Side-chain swaps in a nanobody against an MpsC domain protein

The target was the Na+-translocating membrane potential-generating system MpsC domain-containing protein from Peptococcaceae, possibly a single domain of it: MSSRKERTAGDDYLGDVKQEIIRCYNQVNQRIFNIGTKWVKVELSDHYIFVIAKHRRVAGNAIVDQKLPILSRMVDVVLLDEFKESLNIELSRQLNLDIETVLKDYDPLTELAGTLIVLNKPL

The starting nanobody, numbered sequentially along its chain, was: DVQLVESGGGLVQPGGSLRLSCAASGRLFNMMLMGWFRQAPGKAREFVVAIRGDGGTEDAVSLEGRFTISRDNAKNTVYLQINSLRPEDTAVYYCASVFGNDSGRSGKSSGYTYWGQGTLVTVSS

The predicted pose of the binder on its target:
């Protein structure tokens, strides 16, 4: 559960920017993985946007996971690549960002996903 | 919060032109969808025109292209050029903004987070 961030003069709109990033993230996450998130947190820096999210692992085919684990991992990689591309497009369109790259990883044991969005120009 | 301040309203004759301005406070203006709304006496607030951070625009079809929006990101300012003014254009004009360029919300007042106090345009012979 996130606590309400204390605001200072001139910072109130940064929360609204973070909410738009969260909306974009959740939209792409739902489209690619067909799952919701338990929570999403966003941190902004000059050249970086960092997103941490918690969600269940994408439901797979249990038989394929057990019998063909290499194929299952290849599917995971494809889906991750599609997510990174889709998020780049959505954020660039919605927030007029110039994105150099999107880096993402997921830890199924903790159910945490980390996404680092690297910008060509500072925010 | 983002603060929006409209200016440029006044009394004009039919057939005239007027340019309204809206100055926005804060950083990240280029990420904002900016819109103009108006409210005539006794009527509901209605959409006029919007401009995305990338410069793409959307206008209300009923206004027949007489309203042109533009933006100057260096000055954190959006403009509304109103041409061929008619008495029915008399209204308080409001600047509105939101982060995100979702075209599904550009024509709806509920899609905007920040609002100015308005500037009155009166068209009278």
């Amino acid at each position: 559960m996130s606590s309400r961030k204390e605001r200072t003069a001139g910072d109130d709109y940064l929360g609204d920017v973070k909410q738009e990033i969260i909306r974009c993230y959740n939209q792409v996450n739902q489209r690619i993985f067909n799952i919701g998130t338990k929570w999403v947190k966003v941190e902004l820096s000059d050249h970086y946007i960092f997103v941490i999210a918690k969600h269940r692992r994408v439901a797979g085919n249990a038989i394929v996971d057990q019998k063909l684990p290499i194929l299952s991992r290849m599917v995971d990689v494809v889906l991750l690549d599609e997510f990174k591309e889709s998020l780049n497009i959505e954020l660039s369109r919605q927030l007029n960002l110039d994105i150099e790259t999107v880096l993402k990883d997921y830890d199924p044991l903790t159910e945490l996903a980390g996404t680092l969005i690297v910008l060509n120009k500072p925010l | 919060d983002v603060q929006l301040v409209e200016s440029g309203g006044g009394l004009v004759q039919p057939g005239g032109s007027l340019r309204l301005s809206c100055a926005a406070s804060g950083r990240l203006f280029n990420m904002m969808l900016m819109g103009w709304f108006r409210q005539a006496p006794g009527k509901a607030r209605e959409f006029v025109v919007a401009i995305r951070g990338d410069g793409g625009t959307e206008d209300a079809v009923s206004l027949e292209g007489r309203f042109t929006i533009s933006r100057d990101n260096a000055k954190n300012t959006v403009y509304l050029q109103i041409n061929s003014l008619r008495p029915e254009d008399t209204a308080v004009y409001y600047c509105a903004s939101v982060f995100g360029n979702d075209s599904g919300r550009s024509g709806k007042s509920s899609g905007y987070t920040y609002w100015g106090q308005g500037t009155l345009v009166t068209v009278s012979s």

All structures and binding outcomes here were predicted by computation, and none was measured.

Mutant 1. L28R+F99H+D102E was strongly disfavored by the calculation. In the starting design, L28 of CDR1 lay against target Y13 and L123, while in CDR3, F99 covered target Y13, D16 and V17 and D102 formed a salt bridge with target R23. The mutant had no reliable binding pose, so its contacts could not be read. Putting polar side chains in place of two hydrophobic ones may have spoiled the packing around Y13. The starting design remained the current lead.

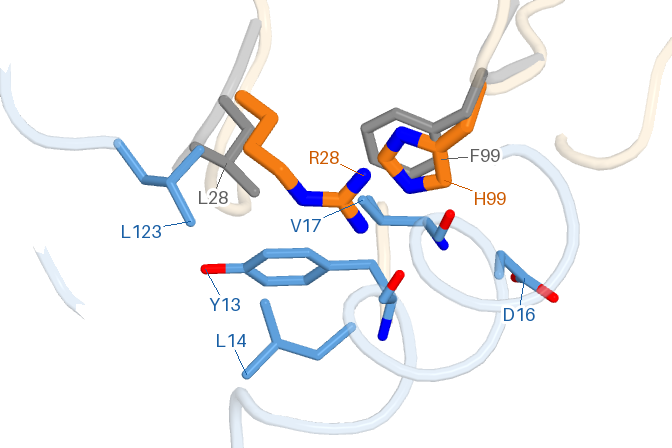
L28R and F99H overlaid on the starting pose near target Y13, V17 and L123, with old side chains gray, new ones orange and target residues blue. The close-ups each come from a single predicted structure, whose polar contacts are dashed; some don't hold up in repeat predictions, and the text doesn't count them.

Mutant 2. N101V+D102N+Y114N, all in CDR3, was also heavily disfavored. N101 had hydrogen-bonded to the backbone of target R93 and Q94, and Y114 to target D16. Valine has no polar side-chain atoms, N102 lacks the charge for a salt bridge, and N114 has a much shorter reach than tyrosine. Any of these losses could explain why the complex was no longer modelled with confidence.

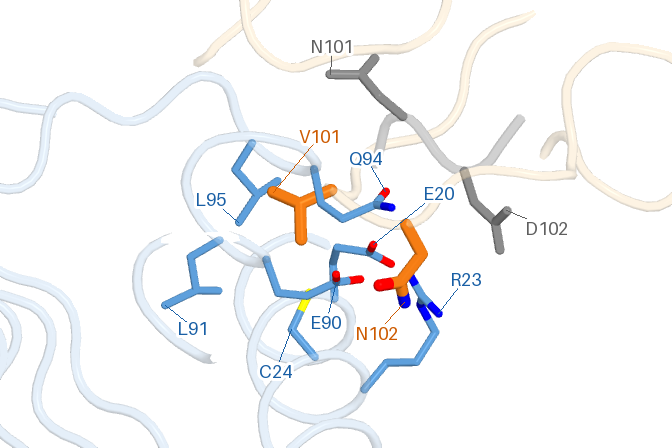
N101V and D102N overlaid on the starting pose, with target R23, Q94 and L95.

Mutant 3. For N30I+R105I+Y114F, the calculation was strongly unfavorable and gave no dependable pose. N30 in CDR1 had only grazed target N96, but R105 in CDR3 had paired with target E20. Isoleucine cannot form that salt bridge, and F114 lacks the hydroxyl that could bond to target D16. Removing these polar groups together was a plausible cause.

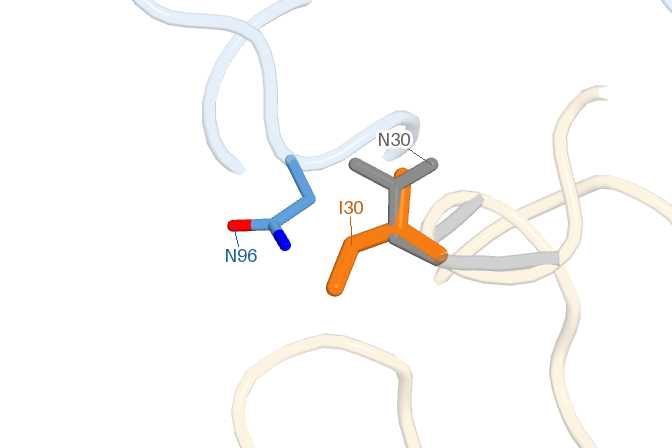
N30I overlaid on the starting pose beside target N96.

Mutant 4. G26T+L28I+M31Y, confined to CDR1, was disfavored by a wide margin. G26 had made no lasting contact, L28 had rested on target Y13 and L123, and M31 on target L95. The swaps added branching close to the backbone at 26 and 28 and replaced a flexible methionine with a bulky ring. A poorer fit of the loop was possible, but the pose was too uncertain to show it.

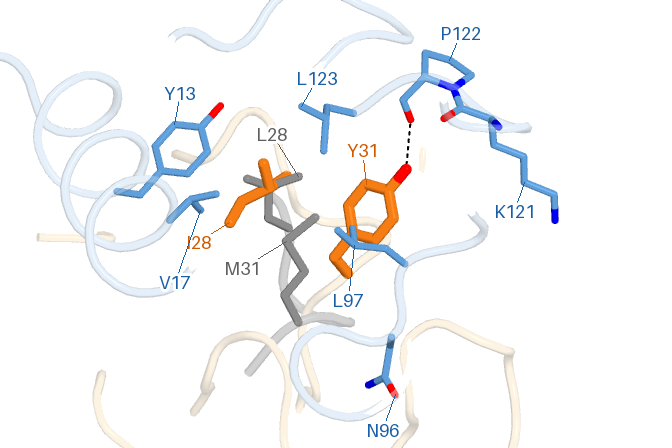
M31Y and L28I with target Y13, V17, L97 and L123.

Mutant 5. The calculation strongly disfavored F99I+G100S+N101R, and the placement of the nanobody became uncertain. This CDR3 stretch had run from target Y13 and V17, under F99, to target R93 and Q94, held by N101. Between them, G100 had lightly touched target E20, Q94 and L95. Isoleucine offers less flat surface than phenylalanine, and serine restricts the backbone more than glycine, but neither effect could be separated from that of the arginine.

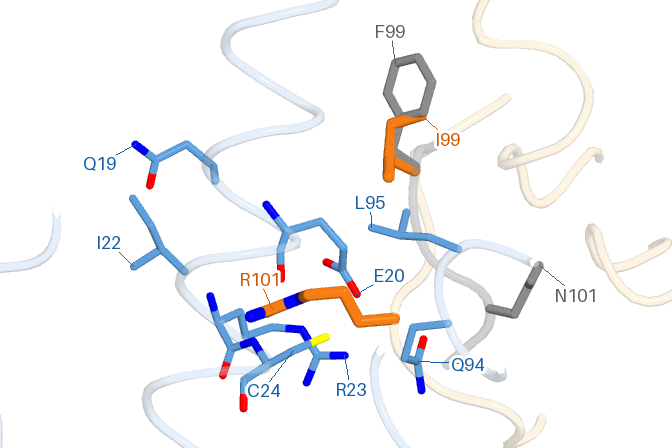
N101R and F99I overlaid on the starting pose near target E20, R23, Q94 and L95.

Mutant 6. R27L+M31S+Y114R was sharply disfavored relative to the current lead. R27 in CDR1 had only brushed target Y13 and L123. Serine at 31 is too small to replace methionine's packing on target L95, and although R114 could in principle pair with target D16, no credible pose emerged to support that. The loss of hydrophobic surface at 31 and 114 may have mattered.

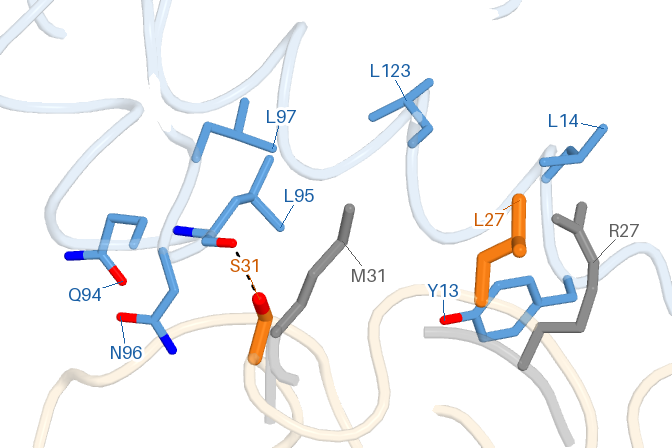
M31S and R27L with target Y13, L95 and L123.

Mutant 7. G100S+D102E+Y114L was strongly disfavored, again without a trustworthy complex. Glutamate kept the charge that D102 had presented to target R23 but lengthened the side chain, and leucine could not reproduce the hydrogen bond from Y114 to target D16. G100S and D102E had each appeared in an earlier disfavored mutant, which cast suspicion on both without isolating either.

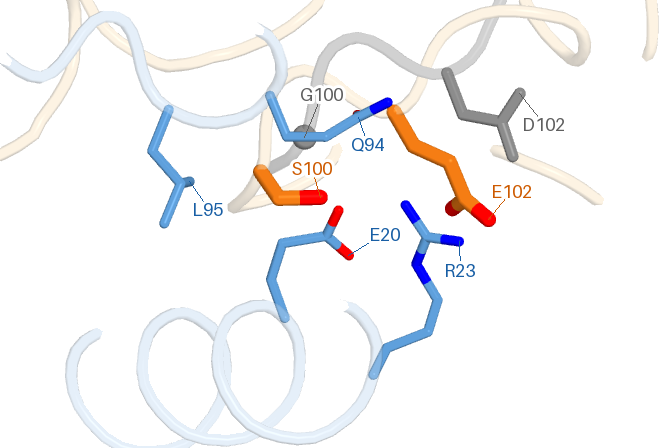
G100S and D102E overlaid on the starting pose near target E20, R23 and Q94.

Mutant 8. With N30Y+G100L+N101D, the calculation came out far less favorable and could not place the nanobody confidently. Large side chains replaced N30 and G100, which had skimmed target N96 and Q94, respectively. Aspartate at 101 also lacks the amide donor that asparagine could offer to the target backbone at R93 and Q94. Crowding and a charge facing backbone carbonyls were both possible explanations.

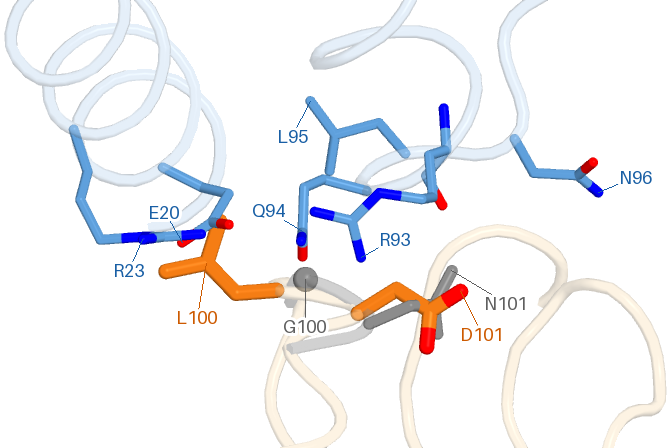
N101D and G100L overlaid on the starting pose near target E20, R93, Q94 and L95.

Mutant 9. L28Y+N30S+N101R was strongly favored by the calculation and became the current lead. Y28 kept leucine's contacts with target Y13 and L123 and also reached V17. S30 made a backbone hydrogen bond to target N96, which N30 had merely grazed. R101 kept the backbone bonds to target Q94 and lay against R93, despite their like charges. Elsewhere, binder M31 gained target L123 and F99 gained target L95, while R105 lost its salt bridge to target E20 and D102 came near the acidic target E90. Fuller coverage of the hydrophobic patch probably helped, though no single swap could be credited. The result also showed that arginine at 101, present in mutant 5, could be accommodated.

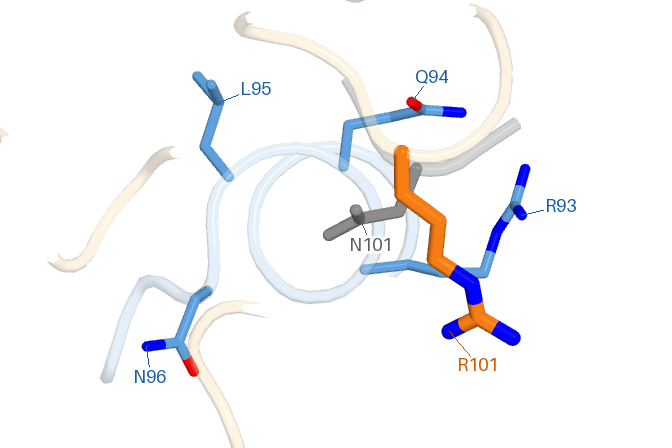
N101R with target R93, Q94, L95 and N96.

Mutant 10. S30L+G100Y+T113D was heavily disfavored against the new lead and had no convincing pose. Leucine added bulk where S30 bonded to target N96, and tyrosine added much more at G100, next to target E20, Q94 and L95. T113 in CDR3 had just touched target D16, so aspartate there risked repulsion as well. The mutant was not carried forward.

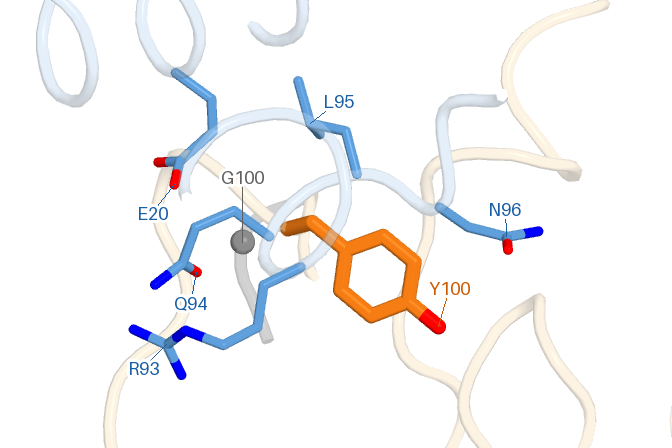
G100Y overlaid on the pose of mutant 9, with target E20, Q94 and L95.

Mutant 11. R52E+S97L+R101N was favored by the calculation and took over as the current lead. Binder S97, at the base of CDR3, had made no steady contact, whereas leucine there packed on target Y13. Restoring N101 removed a positive charge beside target R93, kept the backbone bonds to Q94, and gave hydrogen bonds to the R93 backbone and to N96. E52 in CDR2 only brushed target N96, where R52 had made no regular contact. Binder M31 also gained packing on target V17, and Y114 on target D16. Better burial of Y13 and a neutral amide at 101 were both reasonable sources of the predicted gain.

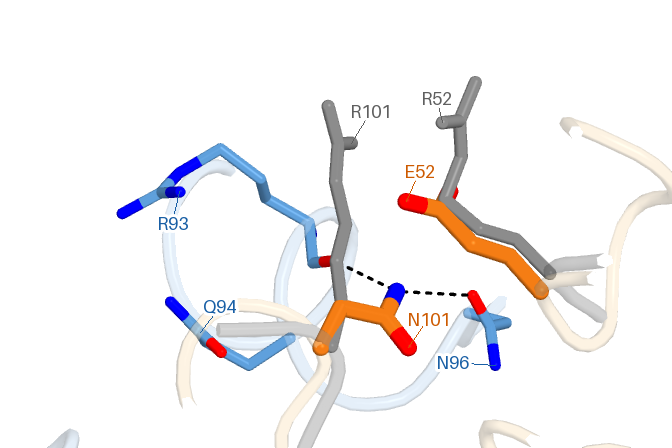
R101N and R52E with target R93, Q94 and N96.

Mutant 12. M31I+N101P+Y114E was strongly disfavored, and the binding mode became uncertain. In the current lead, M31 reached target V17, L97 and L123, a span that the shorter isoleucine might not cover. Proline at 101 has neither a backbone NH nor a side-chain amide to offer around target Q94. E114 replaced a ring lying on target Y13 and D16 with a charge likely to repel D16.

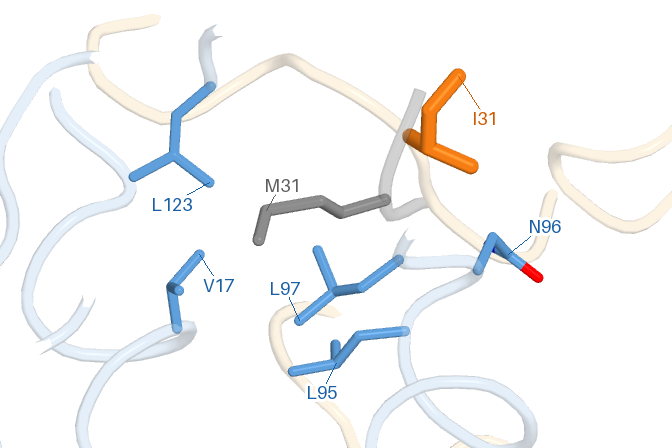
M31I overlaid on the pose of mutant 11, with target V17, L97 and L123.

Mutant 13. The calculation went strongly against D54I+F99L+T113L, yielding no reliable pose. D54 in CDR2 and T113 had been marginal contacts, near target N96 and D16, respectively. F99, by contrast, had spanned target Y13, D16, V17 and L95. Losing that central aromatic ring seemed the likeliest cause, even though leucine is also hydrophobic.

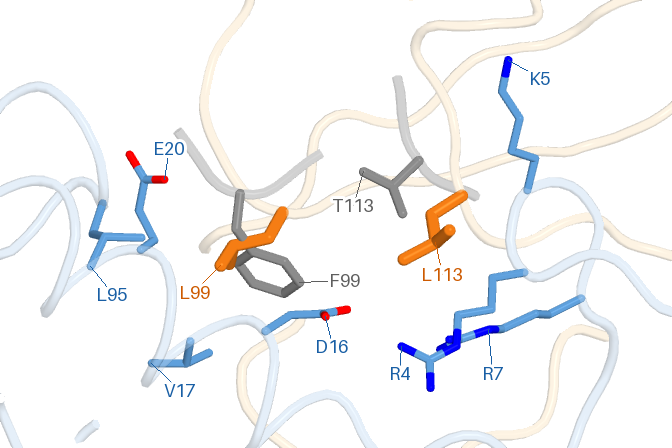
F99L and T113L with target D16, V17, E20 and L95.

Mutant 14. D54I+T113I+Y114L was neither favored nor disfavored, so the current lead stayed. I54 packed on target N96 and I113 on target D16, both previously faint contacts. L114 lost tyrosine's hydrogen bond to D16 but kept Y13 and met target R7, T8 and A9. In the framework, binder V2 packed and formed a backbone bond with target G10, while D1 approached the like-charged target D11. These gains and losses may have cancelled. D54I and Y114L were thus tolerable in this setting, which strengthened the suspicion of F99L in mutant 13.

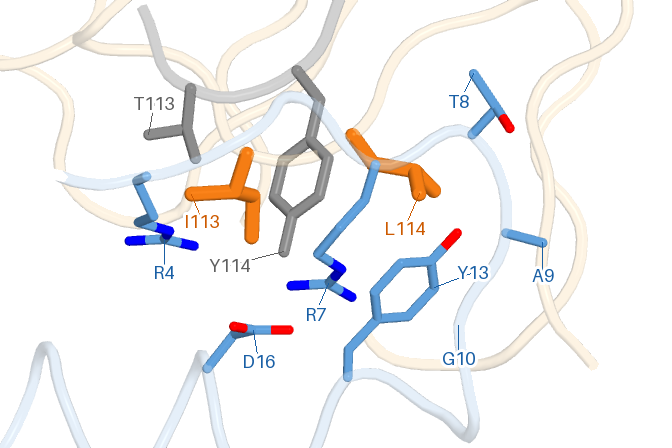
Y114L and T113I with target R7, T8, A9, Y13 and D16.

Mutant 15. L97Y+F99G+G100F, all in CDR3, was disfavored by a large margin. It enlarged binder L97, which had rested on target Y13, and shifted the phenylalanine one place along the loop. No confident complex resulted. Presumably a ring at 100 could not stand in for the packing of F99 on target Y13, V17 and L95, and it may also have crowded the space that glycine had left free.

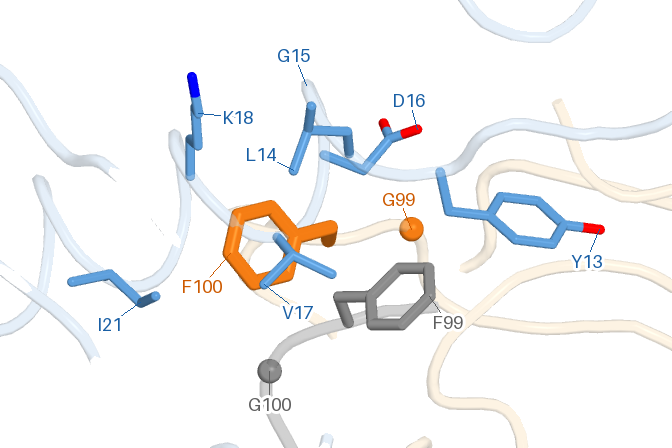
F99G and G100F overlaid on the pose of mutant 11, with target Y13, D16 and V17.

Mutant 16. L97S+D102S+R105E was strongly disfavored by the calculation, although its contacts could still be read. Binder S97 no longer reached target Y13. D102 had formed a salt bridge with target R93 and had bonded to and packed on Q94, whereas S102 only grazed Q94. E105 removed the like-charge approach of R105 to target R93 but found no partner. Binder F99 also lost target L95, N101 lost its bond to target N96, and Y114 lost its packing on target D16. A new backbone bond from binder G53 to N96 apparently did not compensate for weakening both the hydrophobic and polar contacts.

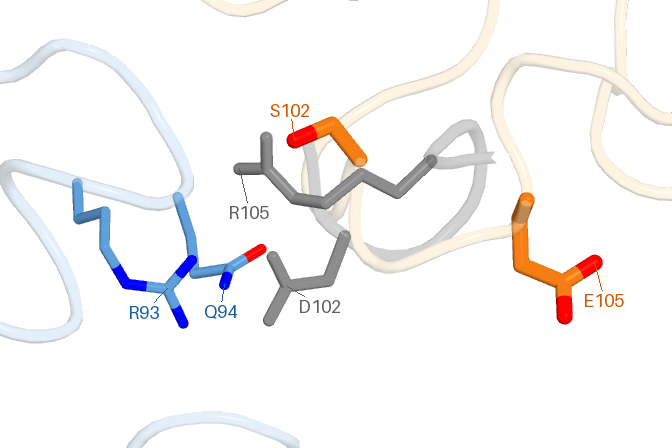
D102S and R105E with target R93 and Q94.

The best design was mutant 11, which carried L28Y+N30S+R52E+S97L relative to the start. It was strongly favored over the starting design, and its interface was predicted with confidence. Its sequence was: DVQLVESGGGLVQPGGSLRLSCAASGRYFSMMLMGWFRQAPGKAREFVVAIEGDGGTEDAVSLEGRFTISRDNAKNTVYLQINSLRPEDTAVYYCALVFGNDSGRSGKSSGYTYWGQGTLVTVSS

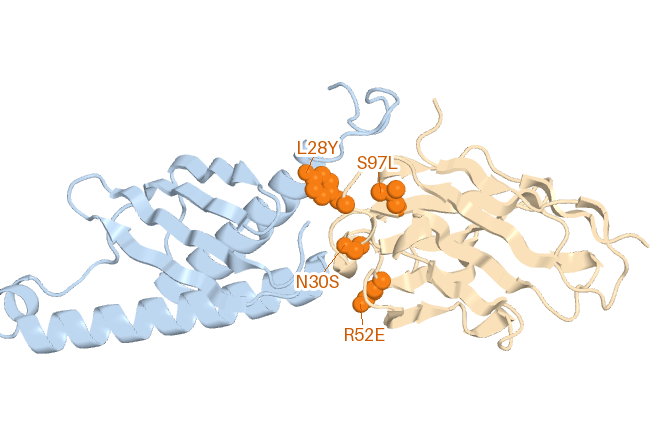
The whole final complex, with the target pale blue, the nanobody pale orange and the side chains that differ from the start as orange spheres.

The predictions favored a binder that covered the target's hydrophobic patch around Y13, V17, L95 and L123. That meant an aromatic ring at binder 28, where tyrosine ultimately also reached target L14 and L44, a flexible methionine at 31, leucine at 97 and phenylalanine at 99. Binder M32 and a backbone bond from S25 completed the contacts with Y13. Along the polar stretch from target R93 to N96, the favored arrangement was a small serine at 30, a hydrogen-bonding asparagine at 101 (arginine was tolerated) and aspartate at 102 paired with R93. Tyrosine at 114 suited target D16, though leucine was acceptable alongside isoleucines at 54 and 113.

The predictions argued against replacing F99, M31 or D102, adding a side chain at G100, or putting acidic groups beside target D16. Every such swap came with others, so these are patterns across mutants and remain unproven for any single position.